# Substitutions in a minibinder against an Alphabaculovirus Ac29-like protein

Target, the Ac29-like protein: MPIVYGDNSNSSKSDLVKRSKDDSLRNKLNQILQAKKQLSIQMQHWERIKRITKDPKEVADIEQKLTKLRMDFLKFGSENF

Starting minibinder: MKKITKEEIEELIEETIEFIRDLYEWLRENPSPELAEKVAEYVTPSVVTIVELLENAKKKKKKS

The predicted pose of the binder on its target:
């Protein structure tokens, strides 16, 4: 059996699986963060509109939209990881 | 259309907190400045969003 420097020749399958899983999780986290940026833009858009809206009925409708966007923002993490 | 309930909000908040805990466990097992930055980038706006959801629920309770 050849001996090589470092851990690569004697690494267990659990080490290789852990490293592959870690790379996969890092990619998923990056994808989640990119998607959440799009939701954040929509949330900022509606928050700005809410600040200049005077009709209380329209403000209430905007607040409902924001609540849904905030829920989607949180769901994106746990449901996609 | 169905109205979002307080129970749905609370359940999602608890699920998010559990996920945040899992992210910090992962960081503890795999410490790196890059991963720590990405975890913080997830956690900070998630906590803000949780606070916003809780504050809106309080306002609707007072107005009813």
């Amino acid at each position: 059996m050849p001996i090589v420097y470092g851990d690569n020749s004697n690494s267990s399958k659990s080490d290789l699986v852990k490293r592959s899983k870690d790379d996969s999780l890092r990619n998923k986290l990056n994808q989640i963060l990119q998607a959440k940026k799009q939701l954040s833009i929509q949330m900022q858009h509606w928050e700005r509109i809410k600040r200049i809206t005077k009709d209380p009925k329209e403000v209430a409708d905007i607040e409902q939209k924001l609540t849904k966007l905030r829920m989607d923002f949180l769901k994106f993490g746990s449901e996609n990881f | 259309m169905k109205k979002i309930t307080k129970e749905e909000i609370e359940e999602l908040i608890e699920e998010t907190i559990e996920f945040i805990r899992d992210l910090y466990e992962w960081l503890r097992e795999n410490p790196s400045p890059e991963l720590a930055e990405k975890v913080a980038e997830y956690v900070t706006p998630s906590v803000v969003t949780i606070v916003e959801l809780l504050e809106n629920a309080k306002k609707k309770k007072k107005k009813s």

All structures and binding outcomes here are computed, and none is measured experimentally.

## Round 1: S to V at position 32, N to W at position 56

The V32/W56 variant is predicted to bind far less strongly than the reference, the best design so far, which here is the starting binder. Binder S32, in a loop, only grazes target R26, and N56, on helix 2, grazes target T67 and R70. The variant has no reliable pose; tryptophan may be too bulky for this polar edge.

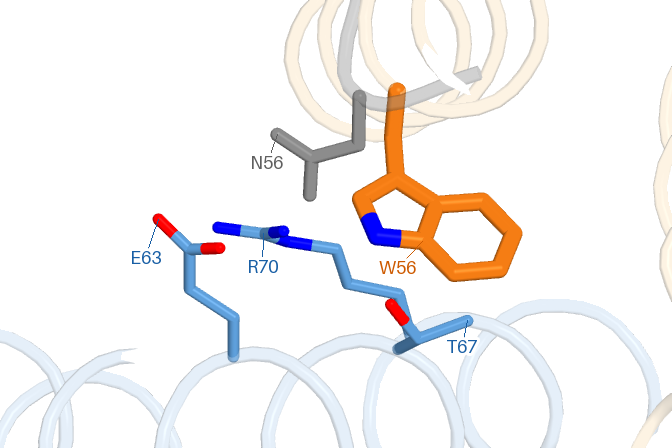
N to W at position 56, overlaid on the earlier pose near target E63, T67 and R70, with the old side chain gray, the new orange and the target blue. Dashes in these pictures mark polar contacts in a single prediction; some don't hold up in repeat predictions, and the text doesn't count them.

## Round 2: N to P at position 30, L to F at position 35

Next to the reference, the P30/F35 variant is predicted to bind much worse. The binder's loop residue N30 brushes target K18, D22 and R26, while L35 brushes target R26 and L29. No dependable complex emerges. Proline could distort the loop, or phenylalanine crowd the start of helix 2.

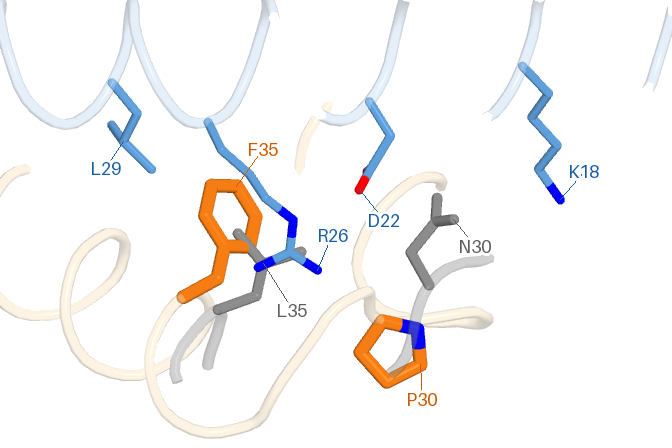
Substitutions to P30 and F35, overlaid on the earlier pose near target K18, D22, R26 and L29.

## Round 3: T to V at position 16, E to K at position 41

The predicted affinity conferred by V16 and K41 falls far below the reference's. Binder T16, on helix 1, hardly reaches target L74, and E41, on helix 2, rests on target L33. The new pose is unresolved, but reversing the charge at 41 may be unfavorable on a target helix rich in lysine.

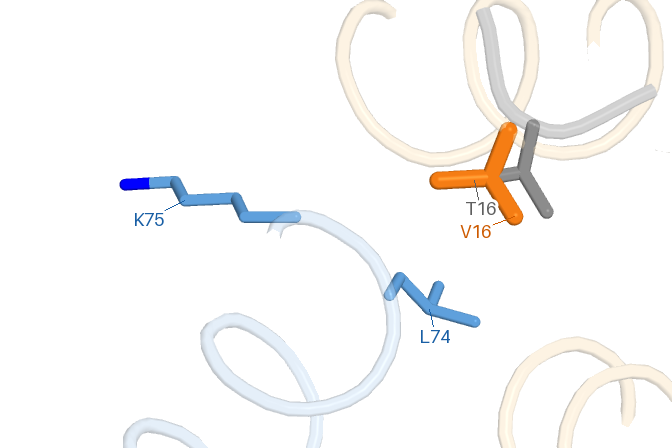
T to V at position 16, overlaid on the earlier pose near target L74 and K75.

## Round 4: E to D at position 41, S to F at position 46, T to W at position 49

The D41/F46/W49 variant is expected to bind far less strongly. On binder helix 2, E41 meets target L33, S46 lies lightly against K36, F73 and L74, and T49 nestles among R70, F73 and L74. The variant cannot be placed with confidence, plausibly because large rings push the helix away from a surface suited to small residues.

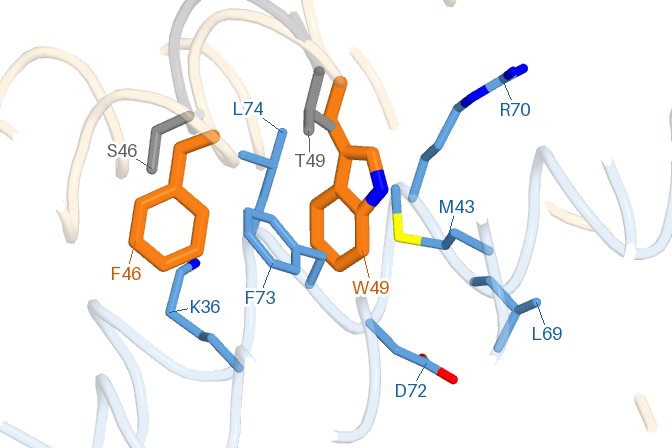
Substitutions to F46 and W49, overlaid on the earlier pose near target K36, M43, R70, F73 and L74.

## Round 5: T to M at position 16, F to L at position 19

Compared with the reference, the M16/L19 variant binds much worse in the model. Binder F19 lies against target G77, S78 and F81, one turn along from T16 and its faint contact with L74. No clear pose results. Leucine may cover the surface around the target's glycine less well than a flat ring, although methionine could also be responsible.

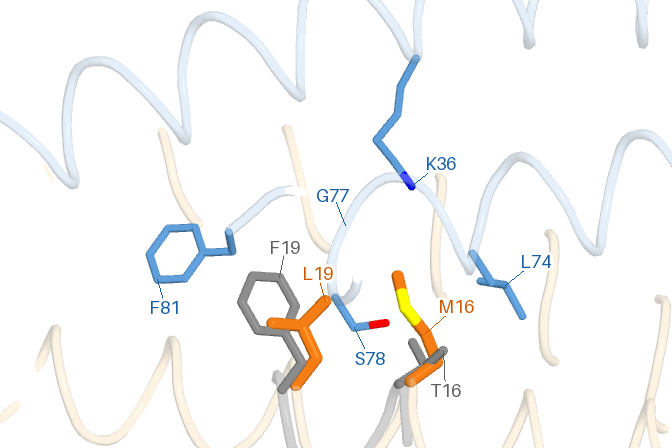
Substitutions to M16 and L19, overlaid on the earlier pose near target L74, G77, S78 and F81.

## Round 6: N to P at position 30, Y to K at position 42

The computed affinity with P30 and K42 trails the reference's by a wide margin. Binder Y42 spans two target helices, touching L29, I32, K36 and G77. Lysine would replace that ring with a positive charge near target K36. The pose is uncertain, however, and the loop proline is shared with round 2, so either substitution could account for the loss.

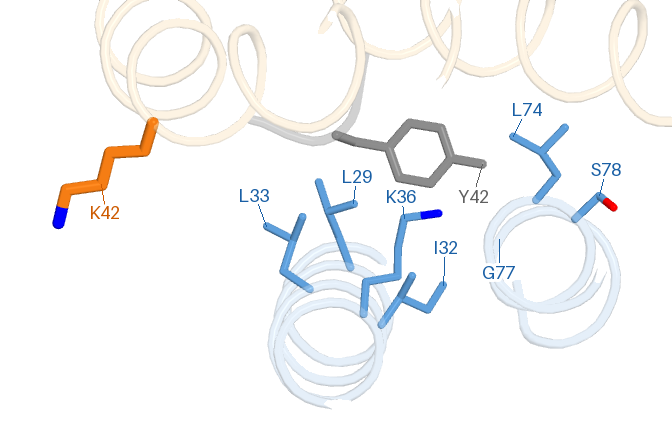
Y to K at position 42, overlaid on the earlier pose near target L29, I32, K36 and G77.

## Round 7: K to L at position 38, E to H at position 52

The L38/H52 variant is predicted to bind more strongly. Binder K38 touches target L29 and L33, whereas leucine touches R26, N30 and L33, offering a nonpolar surface without a positive charge near the arginine. Binder H52 stays against target R70, giving up glutamate's salt bridge but also its unfavorable proximity to target E47.

Either change could outweigh the contacts lost elsewhere, between binder L23 and target F81 and between binder Y42 and target I32. Both substitutions enter the reference.

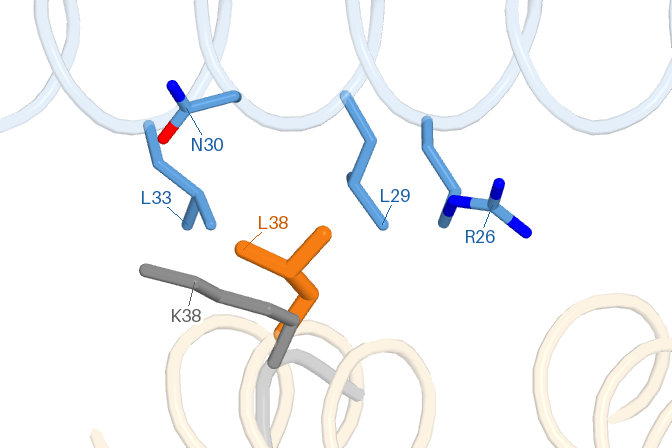
K to L at position 38, with target R26, L29, N30 and L33.

## Round 8: K to L at position 3, E to D at position 8, L to E at position 12

Next to the reference, the L3/D8/E12 variant is expected to bind better. Binder position 3 makes no lasting contact either way, and position 8 still only skims target M71. On helix 1, E12 keeps leucine's contacts with target M71, L74 and K75 and adds a hydrogen bond to the K75 backbone. That bond is a plausible source of the gain, though it is not tested alone. All three substitutions carry forward.

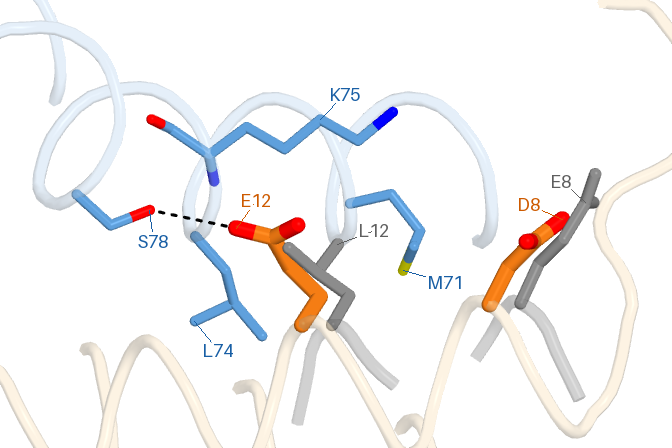
Substitutions to D8 and E12, with target M71, L74, K75 and S78.

## Round 9: T to N at position 16, N to H at position 30

The predicted affinity conferred by N16 and H30 trails the reference's. Binder T16 now sits against target L74; asparagine keeps this contact and hydrogen-bonds to the L74 backbone. H30 engages target D22 more fully than N30 does. These additions evidently do not suffice, perhaps because binder L53 loses target T67.

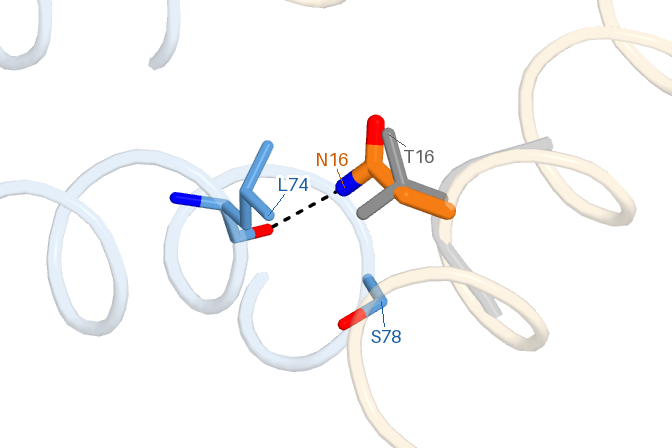
T to N at position 16, with target L74 and S78.

## Round 10: L to M at position 23, N to E at position 56

The M23/E56 variant is modelled as binding far less strongly. Binder L23, on helix 1, just reaches target L29, and N56 skirts target E63, T67 and R70. The variant has no trustworthy pose, and these marginal contacts do not explain so large a loss.

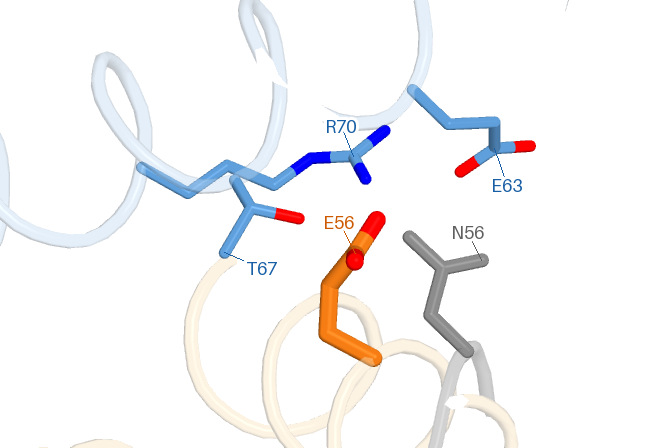
N to E at position 56, overlaid on the earlier pose near target E63, T67 and R70.

## Round 11: E to D at position 12, L to V at position 35

Against the reference, the D12/V35 variant is predicted to bind much worse, with no settled pose. Aspartate may be too short to reproduce binder E12's packing against target M71, L74 and K75 and its backbone hydrogen bond. Binder L35 only grazes target R26, but valine, a poorer helix former, could unsettle helix 2.

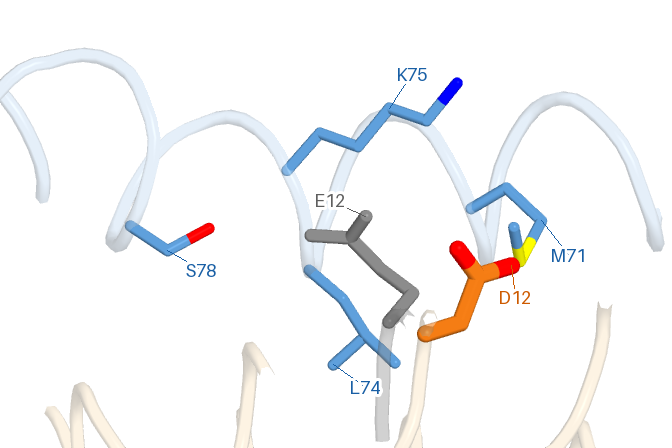
E to D at position 12, overlaid on the earlier pose near target M71, L74, K75 and S78.

## Round 12: E to Y at position 12, L to M at position 53

The expected affinity with Y12 and M53 lies far below the reference's. Binder E12 and L53 both touch target M71, one from each helix, and L53 also meets T67 and R70. Changing both may spoil this shared fit, but the modelled complex is too uncertain to show how.

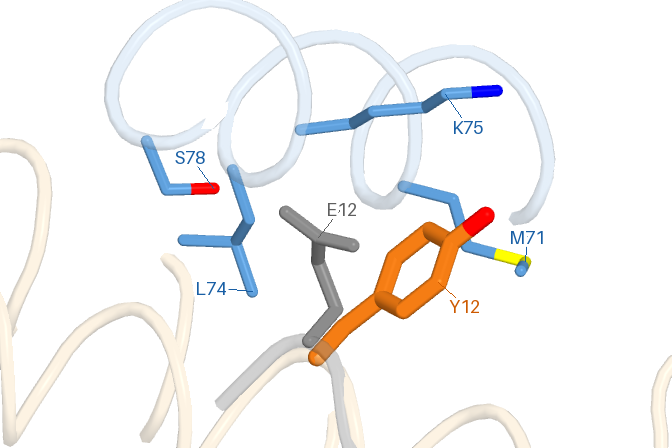
E to Y at position 12, with target M71, L74, K75 and S78.

## Round 13: T to V at position 49, N to E at position 56

The V49/E56 variant is predicted to bind more strongly. Valine keeps binder T49's contacts with target R70, F73 and L74 and adds M43; exchanging a hydroxyl for a methyl suits this largely nonpolar pocket. Binder L53 trades target T67 for L74, and binder I9 leaves M71.

E56 brings a like charge near target E63, which makes valine the likelier contributor. Its presence here also suggests that M23 was the main liability in round 10. This variant becomes the reference.

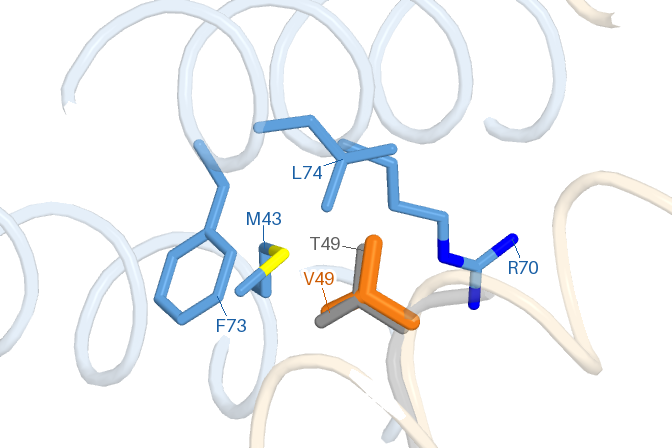
T to V at position 49, with target M43, R70, F73 and L74.

## Round 14: T to N at position 16, F to I at position 19

Next to the reference, the N16/I19 variant is computed to bind worse. Binder N16 again bonds to the backbone of target L74, while I19 retains target S78 and F81 but loses G77. Binder L23 regains F81, yet W26 loses its hydrogen bond to target D22 and its contact with R26. Removing the ring may shift this end of helix 1.

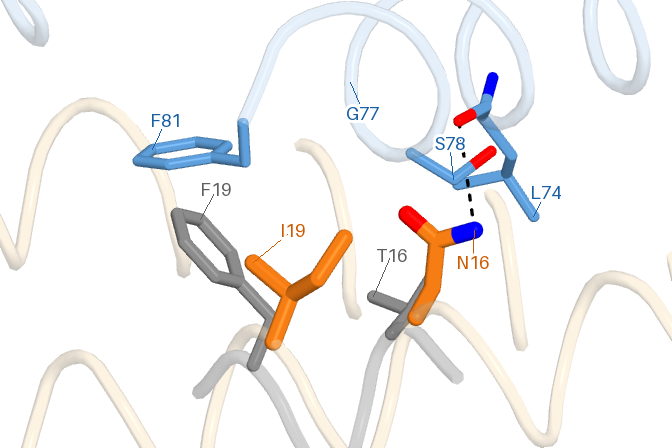
Substitutions to N16 and I19, with target L74, G77, S78 and F81.

## Round 15: E to Y at position 12, E to K at position 15, W to Y at position 26

The predicted affinity conferred by Y12, K15 and Y26 trails the reference's badly. Binder Y12 retains target M71, L74 and K75 and hydrogen-bonds to E79, a like charge that E12 now lies near. Position 15 still only brushes target S78. Binder Y26 keeps tryptophan's contacts with target D22 and L25 but loses R26.

Binder I9, L23 and L35 gain contacts, but F19 leaves target S78, and L38 and Y42 leave target L33. These losses may outweigh the gains.

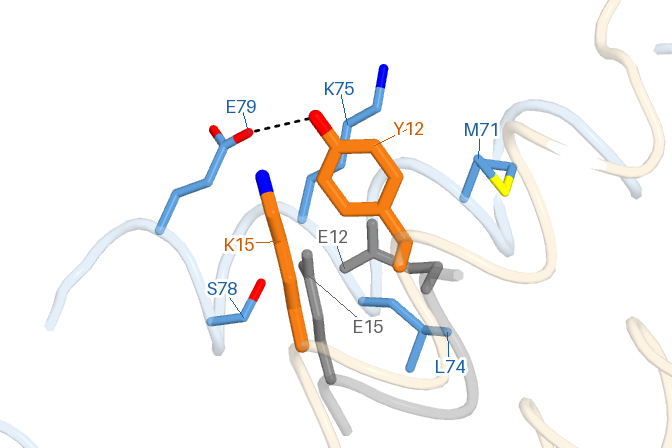
Substitutions to Y12 and K15, with target M71, L74, K75, S78 and E79.

## Round 16: T to N at position 16, V to P at position 48

The N16/P48 variant is expected to bind less strongly. Binder N16 once more bonds to target L74, position 48 makes no stable contact, and binder I9 and W26 gain target M71 and L29, respectively. The contacts do not explain the decline. Proline may strain helix 2, and asparagine, common to rounds 9, 14 and 16, may carry its own cost.

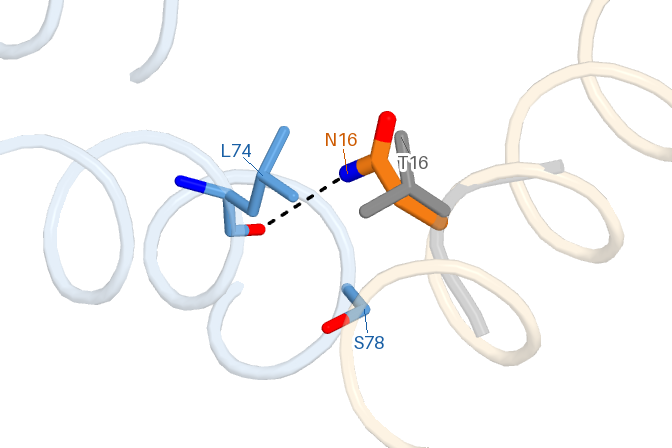
T to N at position 16, with target L74 and S78.

## Round 17: K to N at position 2, I to P at position 4

Next to the reference, the N2/P4 variant is predicted to bind about equally well. Binder position 2 makes no persistent contact. P4 keeps isoleucine's contacts with target T67 and M71 but loses K68, while binder L3 gains target Q64 and I9 gains M71. The terminal loop seems to accommodate proline, but the reference is unchanged.

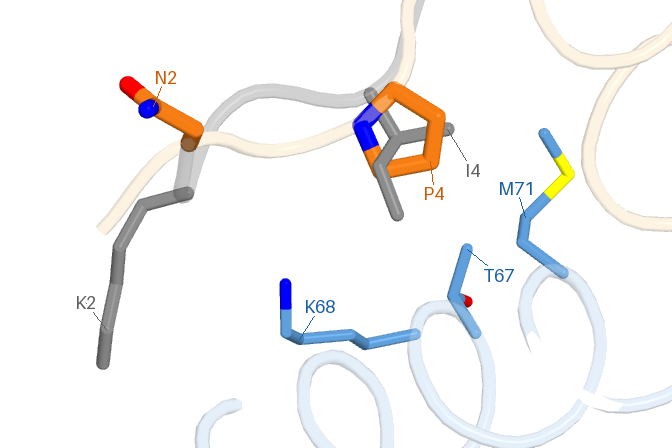
Substitutions to N2 and P4, with target T67, K68 and M71.

## Round 18: D to S at position 8, E to I at position 15, L to A at position 23

The computed affinity with S8, I15 and A23 falls well short of the reference's, a large loss. Binder positions 8 and 15 still only graze target M71 and S78, and A23 loses leucine's light touch on L29. As in round 15, binder F19 leaves target S78 and L38 leaves L33. The substituted residues may therefore help position their neighbors.

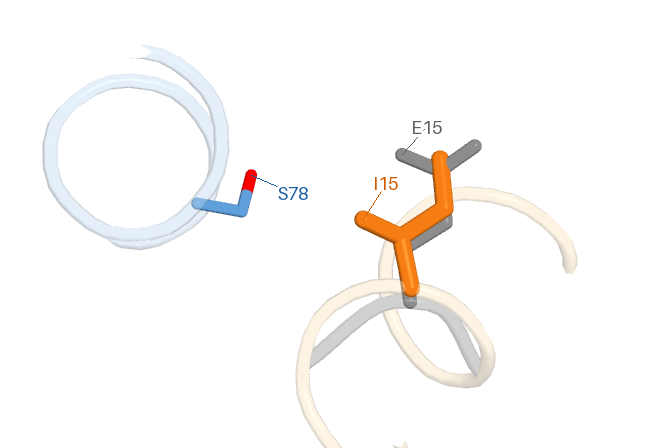
E to I at position 15, with target S78.

## The resulting design

The best design is that of round 13, carrying the substitutions from rounds 7, 8 and 13. Its interface is confidently modelled, and it is predicted to bind far better than the starting binder.

Final sequence: MKLITKEDIEEEIEETIEFIRDLYEWLRENPSPELAELVAEYVTPSVVVIVHLLEEAKKKKKKS

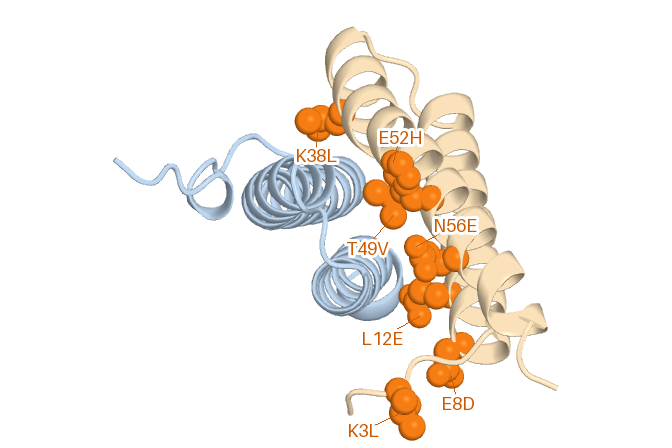
The whole final complex, with the target pale blue, the binder pale orange and side chains that differ from the start as orange spheres.

## What the target wants from a binder

The predictions favor compact nonpolar side chains on binder helix 2: V49 among target M43, R70, F73 and L74, supported by P45, I50 and L53, and L38 against target R26, L29, N30 and L33. They also favor retaining the binder's aromatic residues, with F19 over target G77, S78 and F81, W26 beside D22, L25 and R26, and Y42 against L33, K36 and G77.

Binder position 12 appears to suit glutamate, which is long enough to pack against target M71, L74 and K75. At the margins, the favored design keeps binder T16 on target L74, E41 on L33 and H52 on R70, with K59 forming a salt bridge to E63.

The predictions discourage large rings at binder positions 46, 49 and 56, lysine at 41 or 42, proline at 30 or 48, aspartate or tyrosine at 12, and replacement of T16, F19 or L23. Because every substitution is tested alongside others, these preferences remain inferences. An added hydrogen bond alone is no assurance of better predicted binding, particularly when packing is lost elsewhere.